# Fitting a helical minibinder to a galectin

The surface this binder covers is mostly a face of β-strands, where aromatic and charged side chains lie side by side, with a proline-rich loop along one edge. The target is a galectin from Amniota, and the binder is a 65-residue, three-helix design that lays its first two helices across that face.

Target sequence: MVTHLQVDGDLELQSINFLGGQPVPPQRPMMTPAYPGPSFAYHNSLPTMQGPPTFNPPVPYTGRLHGGLTARKTIIIKGYVPPSSKSFIINFKVGSSGDLALHINPRIGEGAVVRNSLLNGSWGSEERKLSYNPFGPGQFFDLSIRCGTDRFKVYANGQHLFDYAHRFSAFQRVDVIEIHGDVTLSYVQI

Starting binder: QEEEEFRAYLELMAALSRLESAAAKRGDAEGAQREYLEIFRELYRAPNRAEYMRRVIERLRREQQ

Structure prediction before any mutation:
């Protein structure tokens, strides 16, 4: 499925690095050089380098992953927890079905970070175990969520935070990232 | 290769987290965030991202002593 937003040309300039995350027609002239096929194991060596980041995006935020998640894809979210924050949510969503492969819900008042999945209309079991909580009131955080073959690997401020085993095995179908709630965002890279 | 870049990325994030913590203690969280975002703009455009991150990490470590 080819998305629409046409011109990456305006992305060369400093004013705006990314036009709405949609989906230029895949720059028809940009992929002239075919890398050798399957022997080229890595064309996404560091996910923050795959495309322009979105600076100061609004909340609620919605971002589209063209082509869905892949193994070794990393989503980066730099944000700030306002002192009055109650909670916020990050969803890894299958846009066509509404399934949430991963739902991350920092609950500031409870001091908890709840993880779960919503599959076929039903929530699974919550996971809450953490060794530390980077989402305190008034704190900045940098969250890196890497999609591994068997699990999401999540890091906060450069330190491992938790793993989450895939409950939705077809993670390539996850193509929407949503962020909403009591959080402000400085930087999102998908 | 790719794992080396990811390790460098995690080290950069740890260094930037320390920068933000120190700035917050002195009431300059906005300045630290501006520097953070400038580093990320430069990283996105760097022709060799692993090398760029290594240089920034070394600079930040010197400044945070």
């Amino acid at each position: 499925m080819v998305t629409h937003l046409q011109v990456d040309g305006d992305l060369e300039l400093q004013s705006i690095n990314f036009l709405g995350g949609q989906p230029v027609p895949p720059q028809r002239p940009m992929m002239t050089p075919a890398y050798p096929g399957p022997s080229f194991a890595y064309h996404n060596s560091l996910p923050t380098m795959q495309g322009p980041p979105t600076f100061n995006p609004p909340v609620p935020y919605t971002g589209r992953l063209h082509g869905g998640l892949t193994a070794r894809k990393t989503i980066i979210i730099k944000g700030y927890v306002p002192p009055s924050s109650k909670s916020f949510i990050i969803n890894f969503k299958v846009g066509s079905s509404g399934d949430l492969a991963l739902h991350i819900n920092p609950r500031i008042g409870e001091g908890a970070v709840v993880r779960n999945s919503l599959l076929n209309g039903s929530w699974g079991s919550e996971e809450r175990k953490l060794s530390y909580n980077p989402f305190g009131p008034g704190q900045f955080f940098d969250l890196s969520i890497r999609c591994g073959t068997d699990r999401f690997k999540v890091y906060a401020n450069g330190q491992h935070l938790f793993d989450y085993a895939h409950r939705f095995s077809a993670f390539q179908r996850v193509d929407v990232i949503e962020i909403h709630g009591d959080v402000t965002l400085s930087y999102v890279q998908i | 290769q790719e794992e080396e870049e990811f390790r460098a990325y995690l080290e950069l994030m740890a260094a930037l987290s320390r920068l933000e913590s120190a700035a917050a203690k002195r009431g300059d969280a906005e300045g630290a965030q501006r520097e953070y975002l400038e580093i990320f703009r430069e990283l996105y455009r760097a022709p060799n991202r692993a090398e760029y991150m290594r240089r920034v990490i070394e600079r930040l470590r010197r400044e945070q002593q």

Nothing here is measured in a lab: every structure is computed, and every effect is judged from a prediction of the interface. Each variant is built on the best design so far and compared with it. The binder generally shifts a little between models, so distant contacts can change too.

## The start of helix 1 and other sites around the binder

The first change is F6L. Binder F6 rests against target R146 and Y155. The result is a large predicted loss. Leucine still reaches R146 but loses Y155, which suggests that a broad, flat ring is needed to span the arginine and the tyrosine.

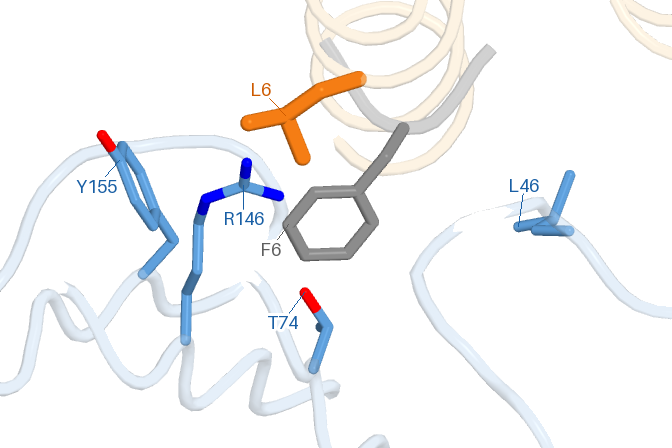
F6L beside target L46, T74, R146 and Y155, with the old side chain gray, the new one orange and target residues blue. The close-ups each come from a single predicted structure, whose polar contacts are dashed; some don't hold up in repeat predictions, and the text doesn't count them.

D28E lengthens an acidic residue in a binder loop that has no steady contact with the target. The prediction is essentially unchanged. Glutamate finds no partner either, and D28 stays.

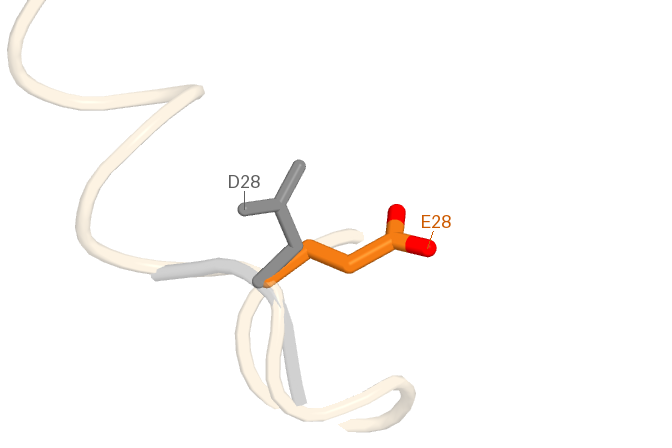
D28E, with the old binder laid onto the new pose and no target residue close enough to draw.

F6L/F40W pairs the leucine with a larger ring in helix 2, where binder F40 lies against target Y187. This variant is far less likely to bind, by the model. No reliable pose emerges, so there are no contacts to interpret. F6L is already costly alone, leaving tryptophan's own effect unknown.

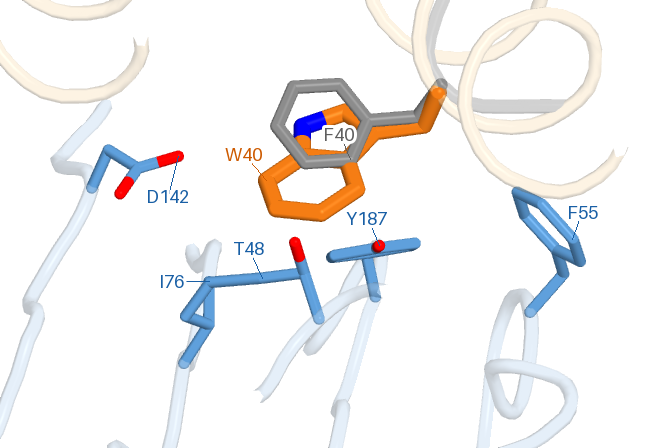
F40W near target T48, F55, I76, D142 and Y187, with the variant laid onto the earlier design's pose.

L10K puts a charge where binder L10, in helix 1, sits against target Y155 and G158. The modelled interaction gets much weaker. Lysine keeps Y155 but loses G158 and forms no salt bridge. Partly burying an unpaired charge is the likely cost.

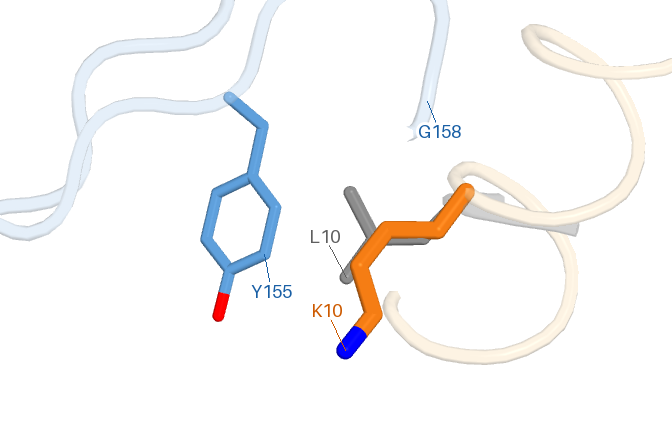
L10K beside target Y155 and G158.

E3L replaces a glutamate near the binder's N-terminus that forms a salt bridge with target R146. It is expected to hurt. Leucine makes no lasting contact, so the charge pair apparently goes with nothing in return.

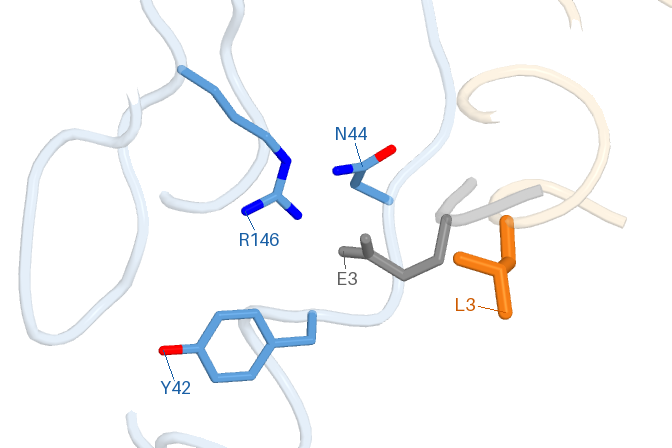
E3L near target Y42, N44 and R146.

L43M changes a residue late in helix 2 that touches target M49. In silico, it performs about the same. Methionine loses that contact, while binder F40 picks up target P53 and F55, perhaps compensating. The starting design remains the best so far.

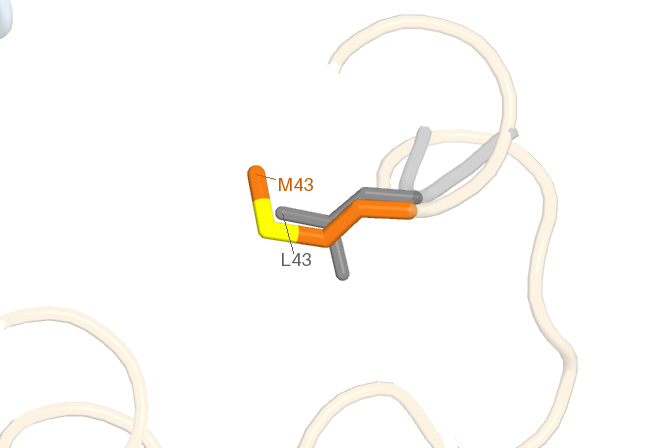
L43M, with the old binder laid onto the new pose and no target residue within drawing range.

## Around target F140 and D142

S21N comes late in helix 1, where the serine has no regular partner on the target. The variant is more likely to bind, by the model. Asparagine lies against target F140 and hydrogen-bonds to its backbone, which the longer amide probably reaches more easily than serine can. Binder A24 and A29 also settle against F140, and binder S17 gains a hydrogen bond to target N157. S21N is carried forward.

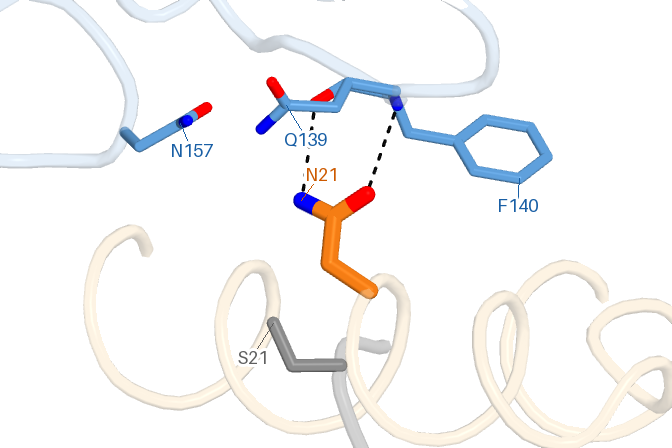
S21N near target Q139, F140 and N157, with the old binder laid onto the new pose.

L37Q makes a helix 2 position polar. In the best design so far, this leucine contacts target K78 and Y187. The variant underperforms in silico. Glutamine touches target F55 instead, binder N21 and Q33 stop packing against target F140, and binder Y36 loses its hydrogen bond to target D142. Leucine may help seat the helix for those contacts, and it stays.

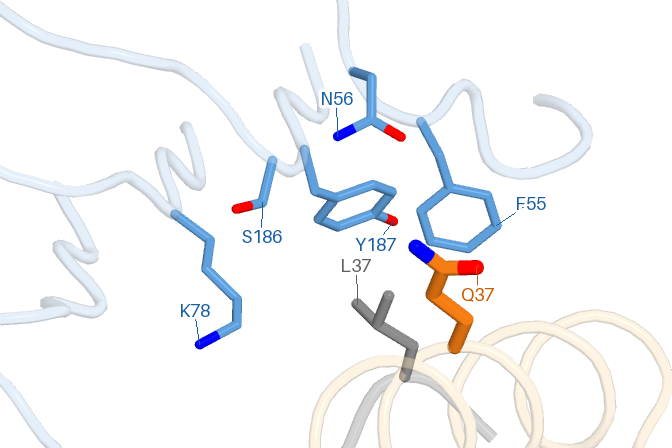
L37Q among target F55, N56, K78, S186 and Y187.

M13A trims a helix 1 methionine that only grazes target D142, N157, G158 and Y187. The modelled interaction gets stronger. Alanine sits against D142, binder Y9 gains a hydrogen bond to that same aspartate, and binder L37 meets target S186, although binder Q33 loses its bond to that serine. Removing a bulky, poorly engaged side chain plausibly lets the helix fit more snugly. M13A is kept.

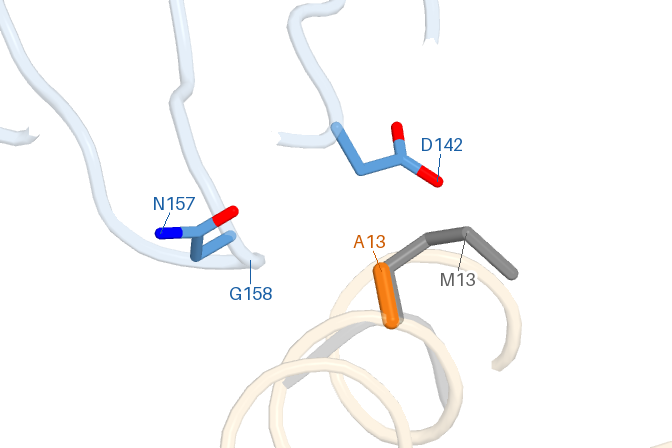
M13A near target D142, N157 and G158, with the old binder laid onto the new pose.

## Around target K78, S186 and Y187

E20L/F40M alters both contacting helices. Binder E20 forms a salt bridge with target K78 and touches F140, while binder F40 rests on target Y187. Together, the changes give a predicted gain. L20 keeps the F140 contact without the salt bridge, M40 reaches both K78 and Y187, and binder Q33 regains its hydrogen bond to target S186. Leucine may suit the aromatic ring, and flexible methionine may fit along the lysine's hydrocarbon stem, but neither is tested alone. Both are carried forward.

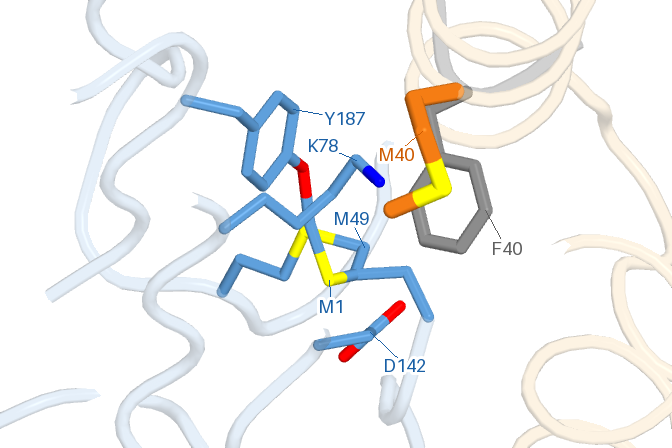
F40M among target M1, M49, K78, D142 and Y187.

Q33V shortens a helix 2 residue that lies against target F140 and hydrogen-bonds to S186. The change is expected to hurt. Valine keeps the F140 contact but cannot make the bond, and binder Y36 switches its own hydrogen bond from target D142 to S186. That rearrangement, perhaps with valine's weaker preference for helices, could explain the loss. Q33 stays.

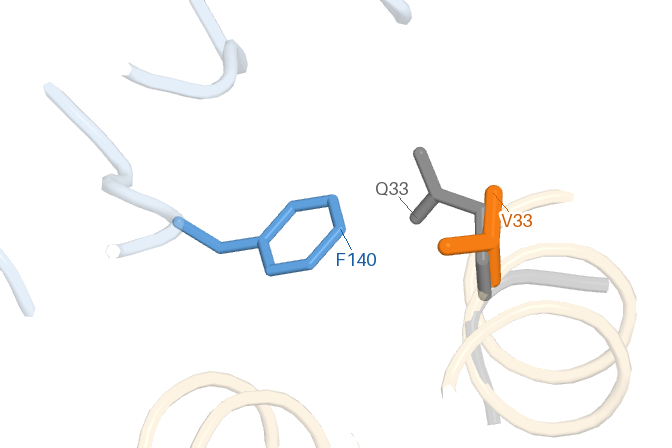
Q33V beside target F140, with the old binder laid onto the new pose.

L37Q returns on the updated design, where the leucine now touches target F55 and S186. Again the modelled interaction gets weaker. Glutamine retains F55 and hydrogen-bonds to target N56 and the S186 backbone, but the bonds from binder Q33 to target S186 and binder Y36 to target D142 disappear. The new polar contacts seem not to repay what they disturb.

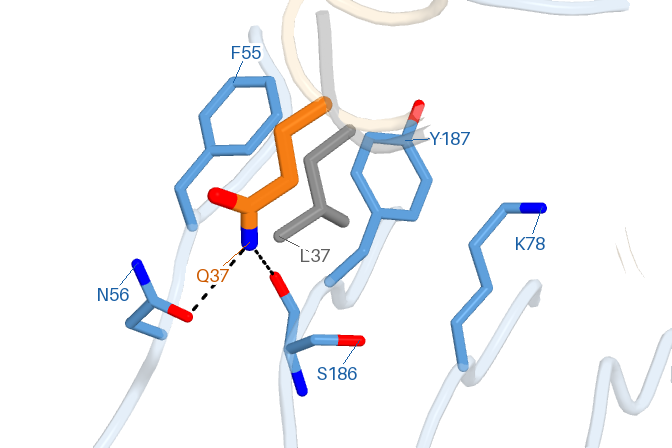
L37Q on the updated design, among target F55, N56, K78, S186 and Y187.

L37Q/E58A replaces that same leucine along with a helix 3 glutamate that makes no steady target contact. This is another predicted loss. A58 stays clear of the target, while Q37 makes the same bonds as before and the same neighboring bonds vanish. Since L37Q alone behaves similarly, it is the probable cause, and neither change is kept.

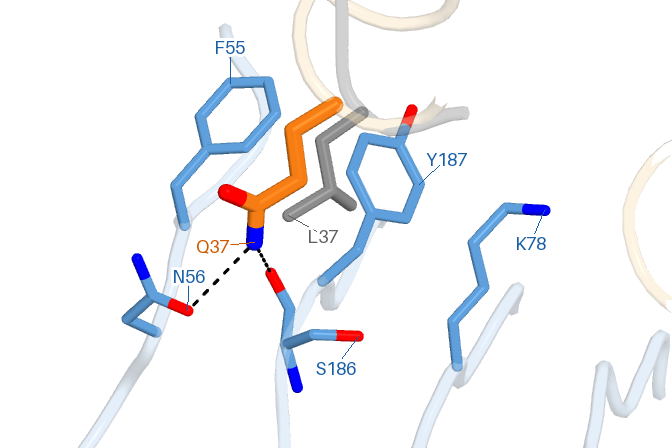
L37Q from the double variant, among target F55, N56, K78, S186 and Y187.

## Near target G158, and the binder's loop

A14S adds a hydroxyl to a helix 1 residue that just brushes target N157 and G158. The model sees no real difference. Serine is equally peripheral and forms no hydrogen bond to the target, so alanine stays.

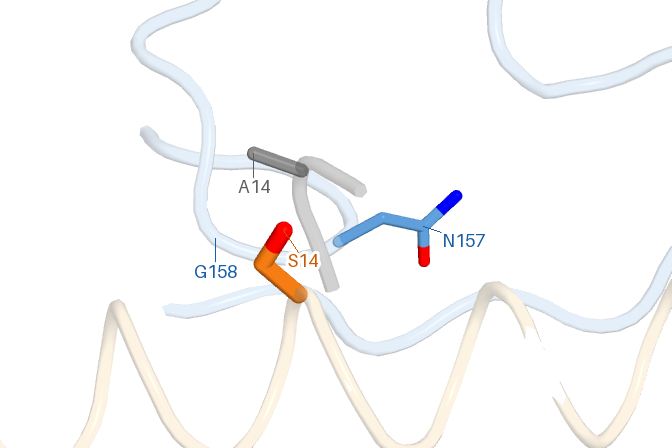
A14S beside target N157 and G158.

D28E is tried on the updated design, whose loop aspartate still has no target partner. The predicted effect is neutral. Glutamate also stays out of the interface and is not adopted.

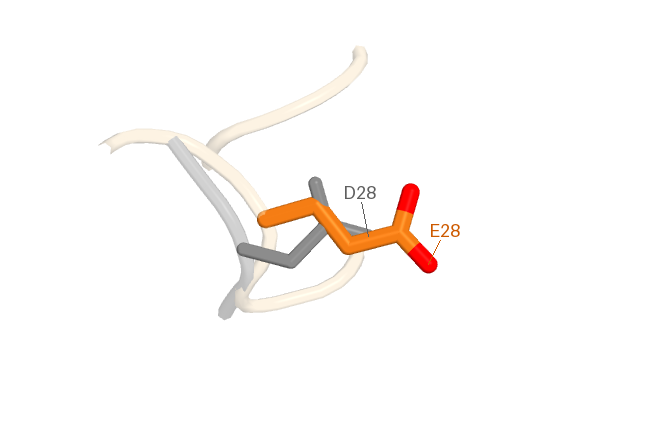
D28E on the updated design, with the old binder laid onto the new pose and no target residue near enough to show.

L10M revisits the binder leucine lying against target Y155 and G158. The variant is about as likely to bind, by the model. Methionine preserves both contacts, so, given the lysine result, nonpolar character seems to matter more here than exact shape. Leucine is retained.

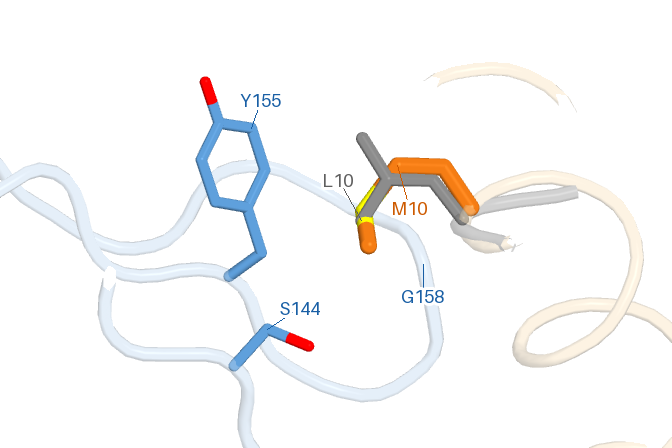
L10M near target S144, Y155 and G158.

## What this surface wants

The best design overall carries M13A/E20L/S21N/F40M. It far outperforms the start in silico, and its interface is predicted with confidence.

Final binder: QEEEEFRAYLELAAALSRLLNAAAKRGDAEGAQREYLEIMRELYRAPNRAEYMRRVIERLRREQQ

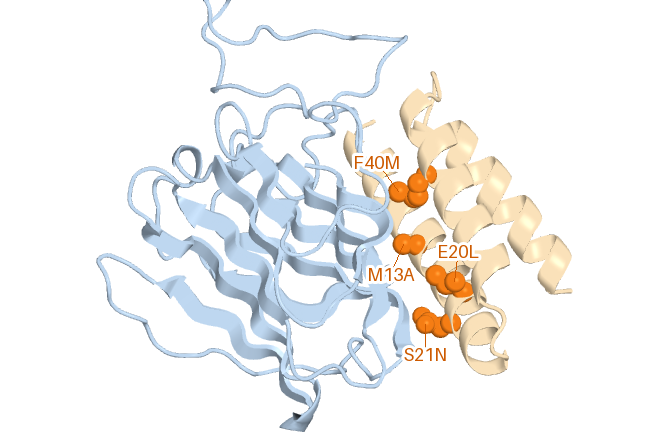
The final complex, with the target pale blue, the binder pale orange and side chains that differ from the start as orange spheres.

Around target R146 and Y155, the predictions favor an acid at binder position 3, an aromatic ring at 6, and leucine or methionine at 10. Over target D142, they favor a small residue at binder position 13, with binder Y9 and Y36 supplying hydrogen bonds.

At target F140, the preferred binder has asparagine at 21 to reach the backbone and glutamine at 33, which also bonds to target S186. Leucine suits binder position 37, beside target F55. Binder L20 and M40, against target F140 and K78/Y187 respectively, are supported only as a pair. Binder Y44 covers the target's proline-rich loop but is never varied.

The predictions argue against leucine at binder positions 3 or 6, lysine at 10, valine at 33 and glutamine at 37, even where that glutamine adds hydrogen bonds. Conservative changes at binder positions 14, 28 and 43 make little computed difference.